Client: This site on bacterial acyl carrier protein sets exposed hydrophobic side chains among acidic ones, so a binder has to cover greasy surface while accommodating charge. My starting design is an antibody Fv.

The target: MENRIKEIIVAILKESGNYKEDIKFEPSSHLRDDLGMDSFNLAELTVYVEEEFDIDIFEDGIVNTVSEIYAKLSK

The Fv: VH: QVQLVQSGAEVKKPGASVKVSCKASGYTFTSDFISWVRQAPGQGLEWMGWIYSKLDDTNYAQKLQGRVTMTTDTSTSTAYMELRSLRSDDTAVYYCARHNASTRFGFTLWGRGTLVTVSS VL: DIQMTQSPSSVSASVGDRVTITCRASQGISSYLAWYQQKPGKAPKLLIYAASSLQSGVPSRFSGSGSGTDFTLTISSLQPEDFATYYCQQSHSNVLTFGGGTKVEIK

Modelled complex:
């Protein structure tokens, strides 16, 4: 589950040209500020996560960190 | 059937404001972006900004920063674009357009346009 | 902002001609490029998305190609209903931009 989320996020960042090779992907990482995801990246993330895991990670509010994604998927 | 229905034509004086509506019919627009695009007479298409209600997020063209506000009312599935401090060069047809969260899919659905004329 | 330079600005062509329109981005946009057709008094209509994918209901004489910075829309055999203005548009950045347009006119 966690490796798959990293793969999805990295793929989105690479495709959009926002990927930096030295990013630190950790549970505490902020999606916008640390991983560099913009609004289009976040919108695409919701599509891929909903398609693969059948969960809308933004349903109950804004998600800011990687660990918050993991929490949504654990429930 | 899926469509975007825009409010009617408007005539305004310089310095006034205009608020154009765009009602989604036949789908729930909260999971997509709504962009506003304008076209002055005889000119090309100019992107003005988008709104994405799922994240409560907007982004505006730099030249319109401070003069434009885009909002949605999810209970009525309606998007709004308000342009303030109007000038004669704001005379244009204003379109709303839907685009997917995955932005590679382009603007798949367009409103018919709303003519806004700014004249003294 | 990513500038989209579209050429030519106009083309005069006959029914049956092959028409090629180009669009160049000021920086790499991967395949985040769409082509629209617009007839006078009408809203634009999506023709091509993701640089090369044909939108549902669009005739197969329309095709798109390119990646990165250089993109092409081709009409393989121009029809009377294809006289219109064509726009490219990038959606790679959060600030979307259109090309200046190409007017296709009857010779």
């Amino acid at each position: 589950m966690e490796n798959r989320i990293k793969e999805i996020i990295v793929a989105i960042l690479k495709e959009s040209g926002n990927y930096k090779e030295d990013i630190k992907f950790e549970p505490s990482s902020h999606l916008r500020d640390d991983l560099g995801m913009d609004s289009f990246n976040l919108a695409e993330l919701t599509v891929y996560v909903e398609e693969e895991f059948d969960i809308d990670i933004f349903e109950d509010g804004i998600v800011n960190t990687v660990s918050e994604i993991y929490a949504k998927l654990s429930k | 059937q899926v469509q975007l229905v825009q409010s009617g034509a408007e005539v305004k004086k310089p310095g006034a404001s205009v608020k154009v509506s765009c009602k989604a019919s036949g789908y729930t627009f909260t999971s997509d972006f709504i962009s506003w695009v304008r076209q002055a007479p005889g000119q090309g298409l100019e992107w003005m900004g988008w709104i994405y209600s799922k994240l409560d997020d907007t982004n505006y063209a730099q030249k319109l920063q401070g003069r434009v506000t885009m909002t949605t009312d999810t209970s009525t599935s309606t998007a709004y674009m308000e342009l303030r401090s109007l000038r004669s060069d704001d005379t244009a047809v204003y379109y709303c357009a839907r685009h997917n969260a995955s932005t590679r899919f382009g603007f798949t659905l367009w409103g018919r346009g709303t003519l806004v004329t700014v004249s003294s | 902002d990513i500038q989209m330079t579209q050429s030519p600005s106009s083309v005069s062509a006959s029914v049956g001609d092959r028409v090629t329109i180009t669009c160049r981005a000021s920086q790499g946009i991967s395949s985040y490029l769409a082509w629209y057709q617009q007839k006078p008094g009408k809203a634009p209509k999506l023709l091509i998305y993701a640089a090369s994918s044909l939108q549902s209901g669009v005739p197969s004489r329309f095709s798109g190609s390119g990646s990165g910075t250089d993109f092409t829309l081709t009409i393989s055999s121009l029809q009377p209903e294809d006289f219109a203005t064509y726009y490219c548009q990038q959606s790679h950045s959060n600030v979307l931009t259109f090309g200046g347009g190409t007017k296709v006119e009857i010779k």

Consultant: Helical residues Ser39, Phe40 and Ala43 form the middle of the site, with Glu15, Asp38 and Glu44 nearby. H: and L: mark the binder's heavy and light chains, unprefixed residues are the target's, and numbering is sequential along each chain. All structures and outcomes here are predictions, untested by experiment.

Client: H:Lys54, in CDR-H2, forms a salt bridge with Asp56 and rests against Phe58. What's the predicted effect of H:K54V on binding?

Consultant: Neutral. Valine keeps the Phe58 contact without the bridge, suggesting that this charge pair adds little. The template, meaning the best design so far, remains the starting Fv.

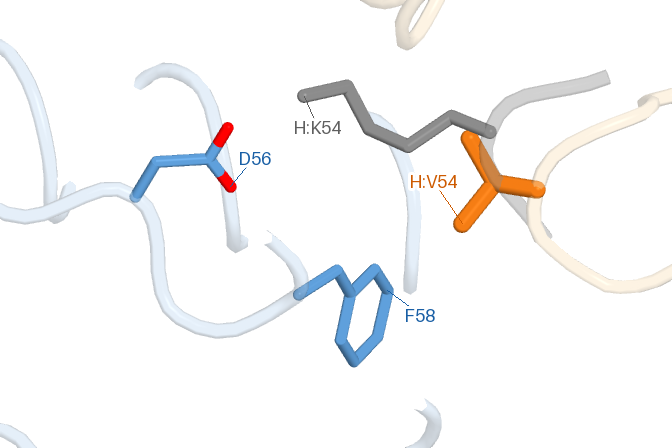
H:K54V, with the old side chain gray, the new one orange, and the target's Asp56 and Phe58 blue. These views use one predicted model apiece and draw its polar contacts as dashes; only those that persist from model to model count as bonds in the text.

Client: H:Phe33 touches Phe40 and Ala43, H:Trp50 touches Ser39 and Phe40, and H:Ala101 touches Ala43. L:Asn94 lies against Asp38 and Phe40, hydrogen-bonding to Asp38 and the Ser39 backbone. What do H:F33L, H:W50F, H:A101T and L:N94L together do to the strength of the complex?

Consultant: They weaken it in the prediction. H:Leu33 loses Ala43, H:Phe50 keeps both partners, and H:Thr101 shifts to Val47. L:Leu94 still packs but loses its hydrogen bonds. New ones form elsewhere, to Thr46, Tyr48 and Glu44, but apparently don't compensate.

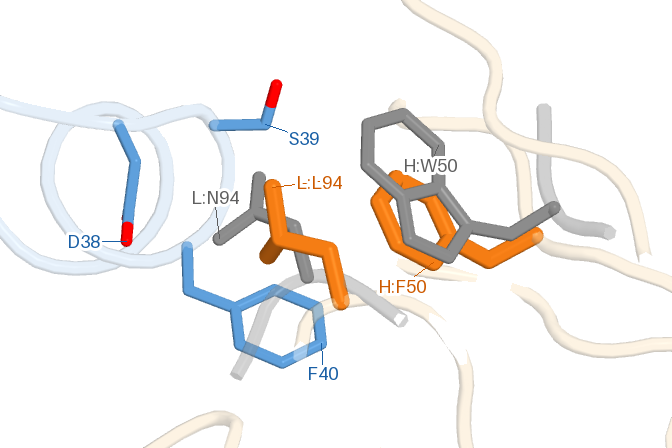
L:N94L and H:W50F beside Asp38, Ser39 and Phe40.

Client: H:Thr103, in CDR-H3, sits against Phe40. Could H:T103L cost the binder some grip?

Consultant: Yes, the predicted grip loosens sharply, and no reliable binding pose emerges. Leucine might seem a natural partner for an aromatic ring, but threonine's compact shape or hydroxyl may support the loop.

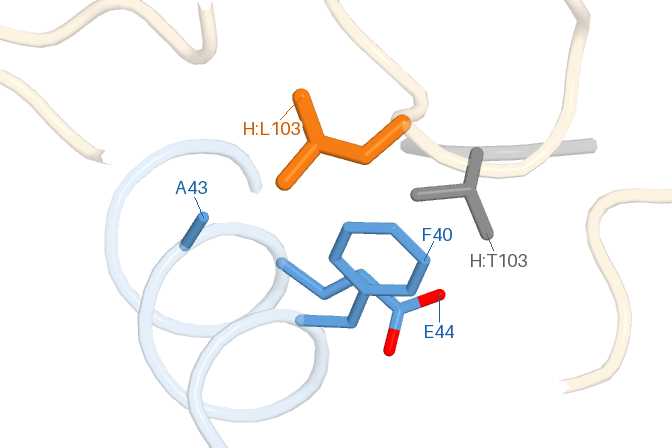
H:T103L near Phe40, Ala43 and Glu44.

Client: Would the H:F33Y variant, changing the CDR-H1 ring that meets Phe40 and Ala43, hurt the grip?

Consultant: Yes, binding is expected to weaken greatly. The pose is uncertain, but the only addition is a hydroxyl, which may lack room or a polar partner there.

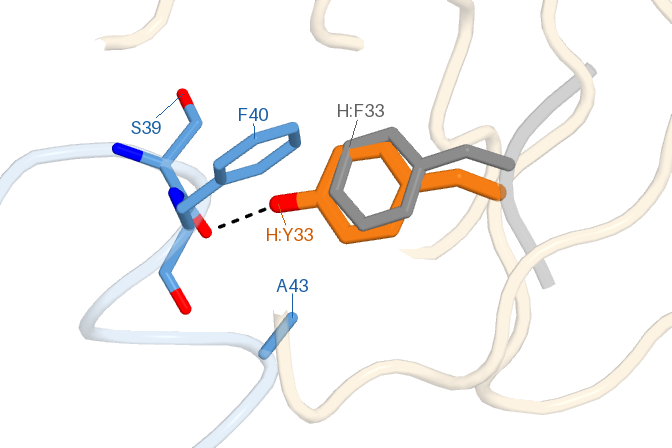
H:F33Y with Ser39, Phe40 and Ala43.

Client: H:Phe33 and H:Ala101 share Ala43, L:Ser30 hydrogen-bonds to Glu15, and L:Ser93 grazes Phe40. What's the effect of combining H:F33K, H:A101I, L:S30Y and L:S93Y?

Consultant: Strongly negative for predicted binding, with no dependable pose. Placing lysine against hydrophobic surface could be costly, though no single mutation can be blamed.

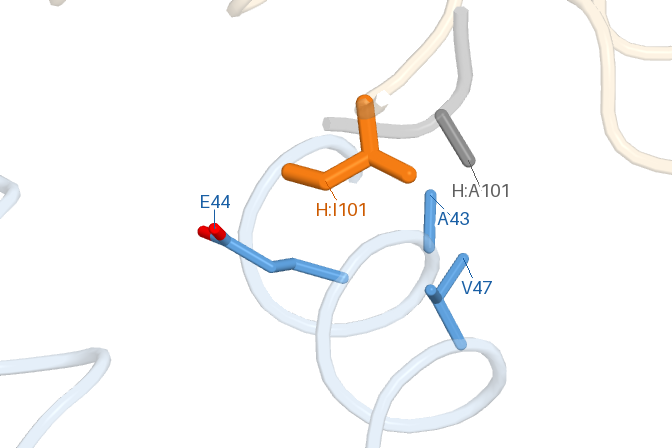
H:A101I near Ala43, Glu44 and Val47, with the variant laid onto the template's pose.

Client: H:Trp50 and L:Asn94 both contact Ser39 and Phe40, while L:Tyr32 leans on Glu15 and H:Arg104 just brushes it. What do H:W50Q, H:R104Y, L:Y32K and L:N94M do to the complex?

Consultant: They weaken the modelled complex severely, leaving its geometry unclear. Exchanging aromatic rings for flexible polar chains at H:50 and L:32 may remove useful packing.

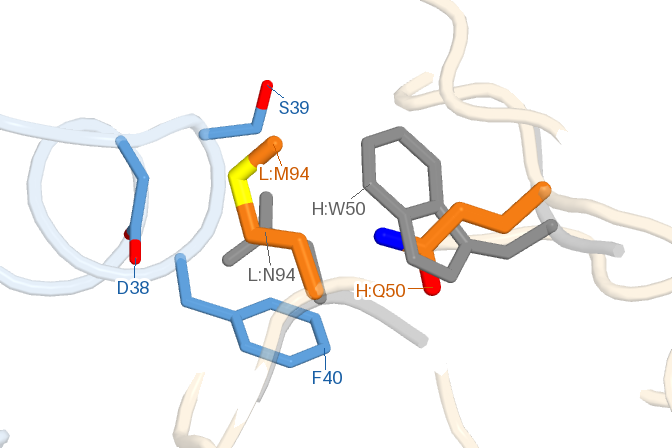
L:N94M and H:W50Q around Asp38, Ser39 and Phe40.

Client: H:Lys54 pairs with Asp56, H:Arg104 skims Glu15, and H:Thr103 and L:Leu96 meet Phe40. Could H:K54Q, H:T103R, H:R104N and L:L96R cost some grip?

Consultant: Yes, the computed grip is far looser, and the binder can't be placed reliably. Arginines crowding the nonpolar Phe40 ring are one possible cause.

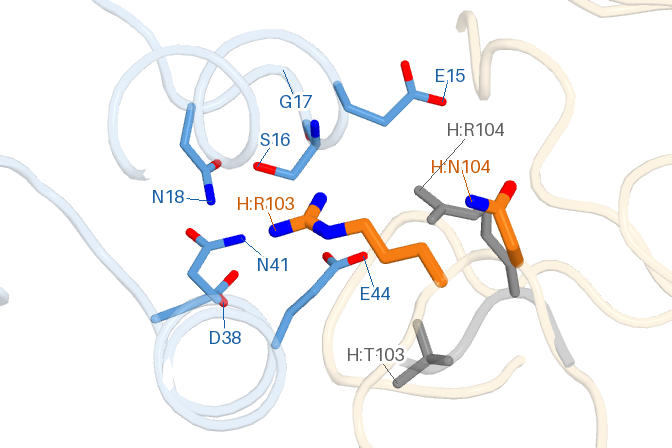
H:T103R and H:R104N, overlaid on the template's pose, near Glu15, Asp38 and Glu44.

Client: H:Thr103 contacts Phe40, as L:Ser93 faintly does; L:Tyr32 covers Glu15, and L:Asn94 bonds to Asp38 and Ser39. Would a variant with H:T103W, L:Y32V, L:S93D and L:N94R hurt?

Consultant: Yes, predicted binding falls steeply. Arginine could in principle pair with Asp38, but there is no trustworthy pose to show it. Extra bulk around Phe40 may be the trouble.

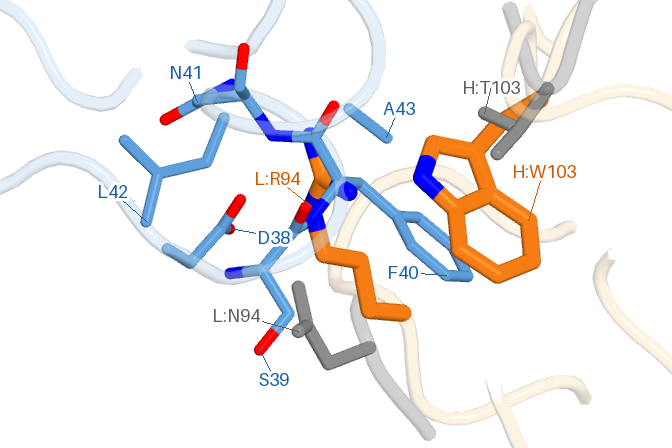
L:N94R and H:T103W, overlaid on the template's pose, along Asp38 to Ala43.

Client: H:Asp57 makes a salt bridge to Arg32 and a hydrogen bond to Ser39. H:Ala101 meets Ala43, L:Ser30 meets Glu15, and L:Leu96 meets Phe40. How do H:D57M, H:A101F, L:S30V and L:L96Y affect binding?

Consultant: Very negatively, as modelled, and no clear pose remains. The variant removes polar partners while adding large rings, and either could be responsible.

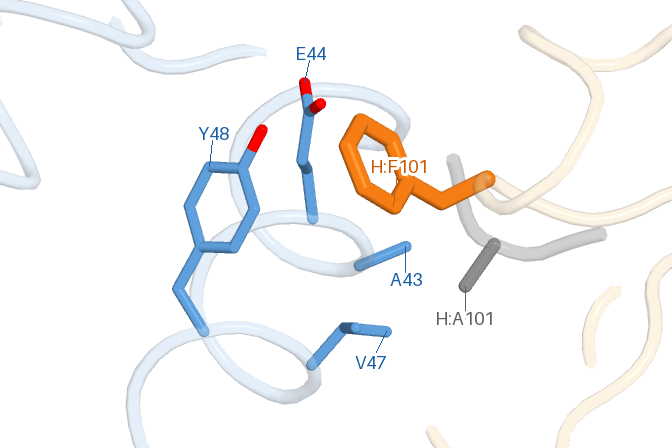
H:A101F, overlaid on the template's pose, with Ala43, Glu44, Val47 and Tyr48.

Client: Take H:Phe33 on Phe40 and Ala43, H:Lys54 paired with Asp56, H:Asp57 paired with Arg32, and H:Arg104 grazing Glu15. What do H:F33W, H:K54A, H:D57E and H:R104S do to the complex?

Consultant: They greatly reduce its predicted strength, with no contacts certain enough to interpret. Tryptophan may be too large where tyrosine already fares badly, but this variant doesn't isolate it.

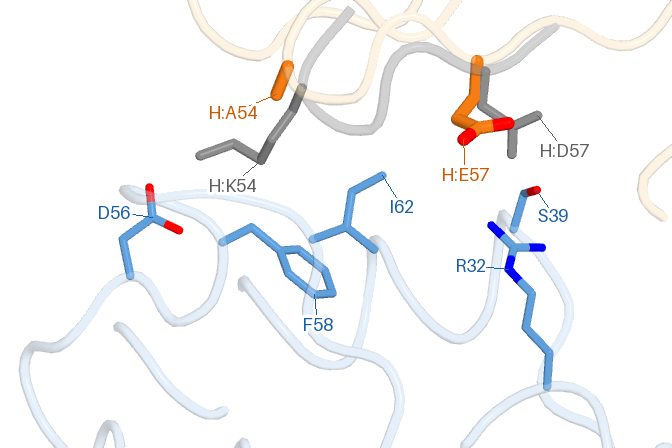
H:D57E and H:K54A, overlaid on the template's pose, near Arg32, Ser39, Asp56 and Phe58.

Client: Could H:D57E alone, lengthening the CDR-H2 acid that holds Arg32 and Ser39, cost some grip?

Consultant: No, the predicted grip stays about the same. Glutamate keeps both the salt bridge and the hydrogen bond, so either length seems to serve. The template is unchanged.

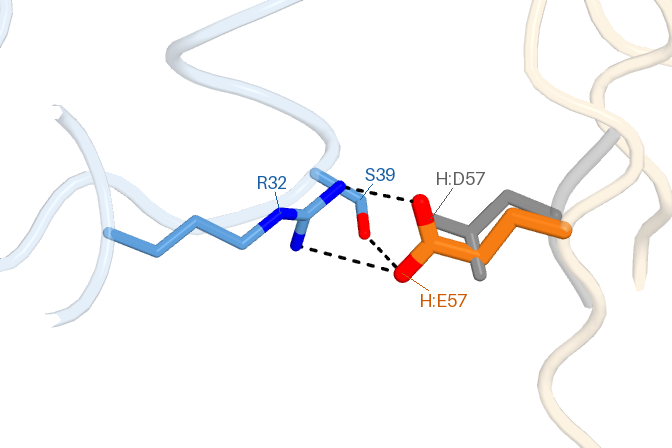
H:D57E with Arg32 and Ser39.

Client: Would H:F33L alone, replacing the ring against Phe40 and Ala43, hurt the grip?

Consultant: Yes, computed binding is far weaker, with no settled pose. Since tyrosine also does poorly, the position seems to prefer phenylalanine's particular flat, nonpolar shape. The contacts don't explain why the earlier combination containing H:F33L suffers less.

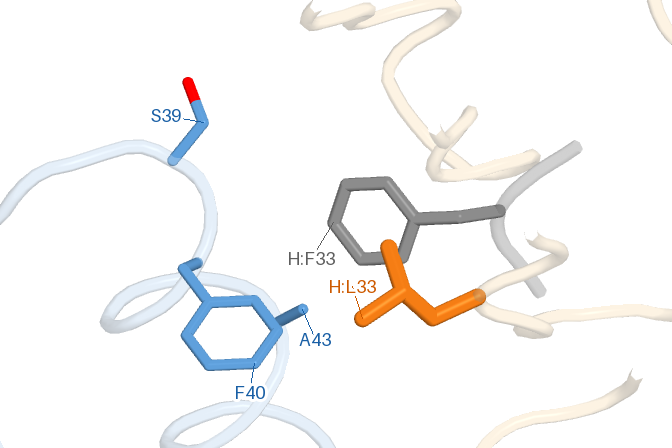
H:F33L beside Ser39, Phe40 and Ala43.

Client: L:Asn94, in CDR-L3, touches Phe40 and hydrogen-bonds to Asp38 and the Ser39 backbone. What's the effect of L:N94W?

Consultant: Strongly negative in the prediction, and the binder's placement becomes doubtful. A bulky indole probably can't reproduce the small amide's bonds, which fits their loss with leucine too.

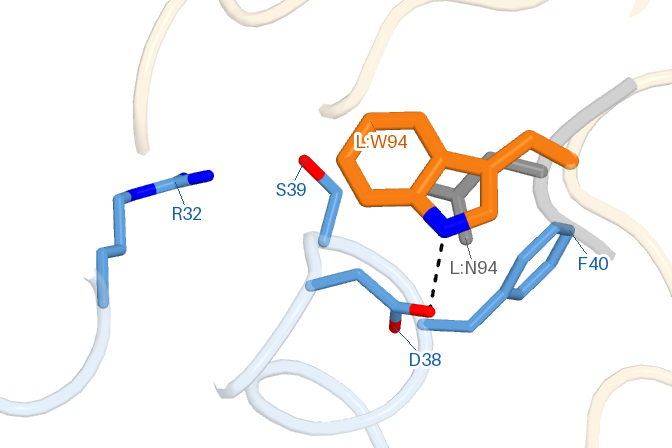
L:N94W near Arg32, Asp38, Ser39 and Phe40.

Client: H:Trp50, in CDR-H2, covers Ser39 and Phe40. What does H:W50Y do to the strength of the complex?

Consultant: It weakens the modelled complex. Tyrosine touches both residues and even adds a hydrogen bond to Ser39, so tryptophan's broader face may be worth more than that bond.

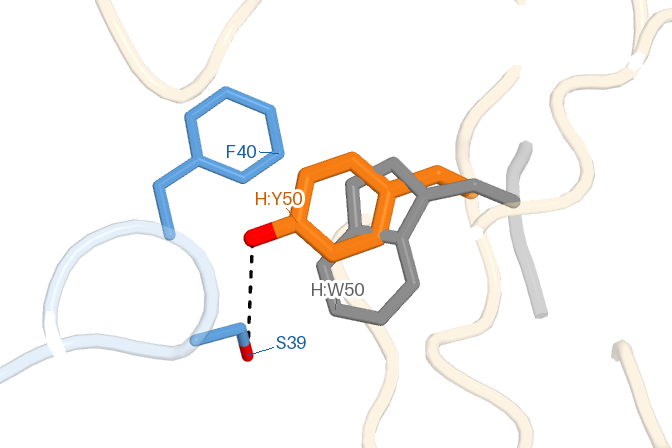
H:W50Y with Ser39 and Phe40.

Client: H:Ser102, in CDR-H3, only just reaches Glu44. Could H:S102R cost some grip?

Consultant: No, the predicted grip tightens greatly. Arginine lies against Val47 and forms salt bridges with Glu50 and Glu51. H:Ala101 also gains contact with Glu44 and Val47, and H:Phe105 with Phe40. A hydrocarbon stem with a positive tip probably suits this greasy patch bordered by acids. This variant becomes the template.

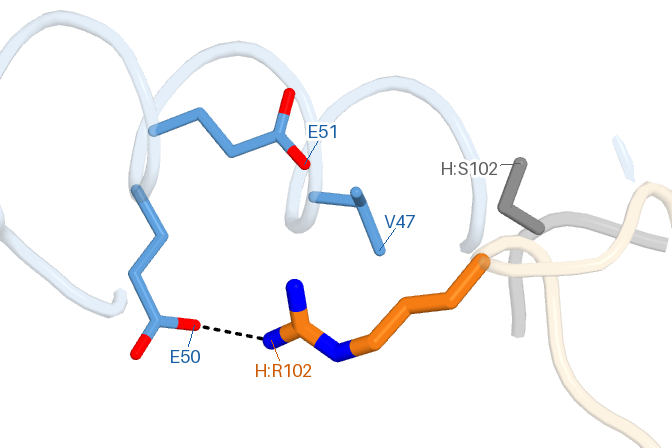
H:S102R with Val47, Glu50 and Glu51, the old binder laid onto the new pose.

Client: In this template, H:Tyr52 touches Ala43, and H:Asp57 holds Arg32 and Ser39. L:His92 bonds to the Glu15 backbone and touches Ser16; L:Asn94 bonds to Asp38 and touches Phe40. Would H:Y52M, H:D57Y, L:H92K and L:N94M hurt?

Consultant: Yes, binding is expected to be much weaker. H:Met52 keeps Ala43 and L:Lys92 keeps the backbone bond, but H:Tyr57 and L:Met94 offer only packing. H:Lys54 trades Asp56 and Phe58 for a bond to the Glu59 backbone, and H:Leu55 leaves Leu42. The lost polar pairings plausibly contribute, and the template stands.

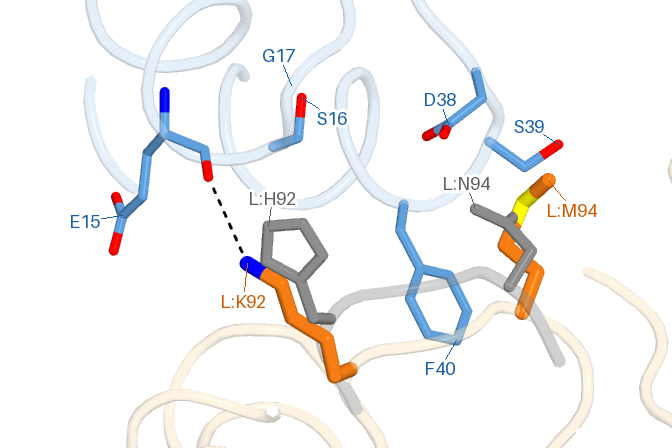
L:N94M and L:H92K with Glu15 to Gly17 and Asp38 to Phe40.

Client: H:Ser31 and H:Gly106 make no lasting target contact. H:Lys54 meets Asp56 and Phe58, and L:His92 meets Ser16 and the Glu15 backbone. What's the effect of H:S31A, H:K54V, H:G106A and L:H92Y?

Consultant: Positive for predicted binding, so all four enter the template. L:Tyr92 keeps histidine's contacts and adds packing against Glu15, H:Val54 keeps only Phe58, and neither alanine steadily touches the target. H:Arg104 loses a salt bridge to Glu15, and L:Asn94 loses Phe40. Tyrosine's larger ring may help, or the alanines may steady their loops, but the credit can't be assigned.

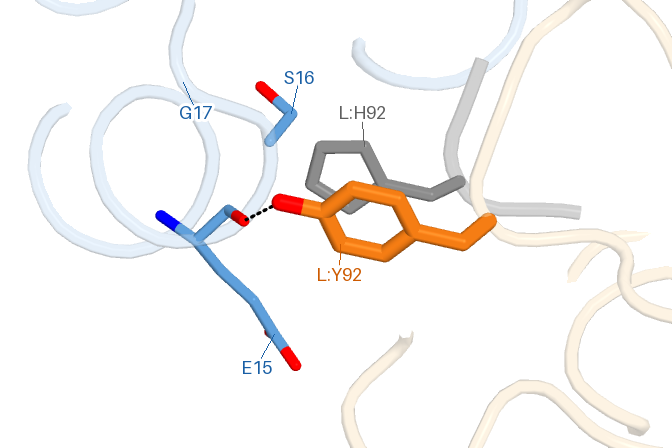
L:H92Y beside Glu15, Ser16 and Gly17.

Client: Which design comes out best overall?

Consultant: That one, carrying H:S31A, H:K54V, H:S102R, H:G106A and L:H92Y. It is predicted to bind far better than the starting Fv, with a confidently modelled interface.

Its sequence: VH: QVQLVQSGAEVKKPGASVKVSCKASGYTFTADFISWVRQAPGQGLEWMGWIYSVLDDTNYAQKLQGRVTMTTDTSTSTAYMELRSLRSDDTAVYYCARHNARTRFAFTLWGRGTLVTVSS VL: DIQMTQSPSSVSASVGDRVTITCRASQGISSYLAWYQQKPGKAPKLLIYAASSLQSGVPSRFSGSGSGTDFTLTISSLQPEDFATYYCQQSYSNVLTFGGGTKVEIK

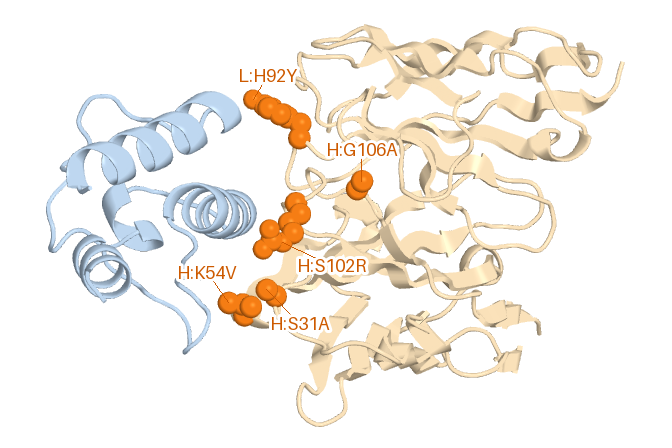
The whole final complex, with the target pale blue, the binder pale orange, and side chains that differ from the start as orange spheres.

Client: So what does this target want from a binder?

Consultant: The predictions favor a closely fitted hydrophobic cover for Phe40, built from H:Phe33, H:Trp50, H:Phe105 and L:Leu96, with small H:Ala101 against Ala43 and Val47. The clearest gain is arginine at H:102, reaching across Val47 to Glu50.

Around that core, they favor specific polar partners: L:Asn94 for Asp38, either acid at H:57 for Ser39, L:Ser30 and L:Tyr92 for Glu15, and L:Tyr32 for Glu44. At H:54, valine against Phe58 seems sufficient.

They argue against leucine or tyrosine at H:33, tyrosine at H:50, leucine at H:103 and tryptophan at L:94. More tentatively, since the evidence comes from combined mutations, they discourage putting charges against Phe40 or trading the surrounding hydrogen bonds for greasy bulk.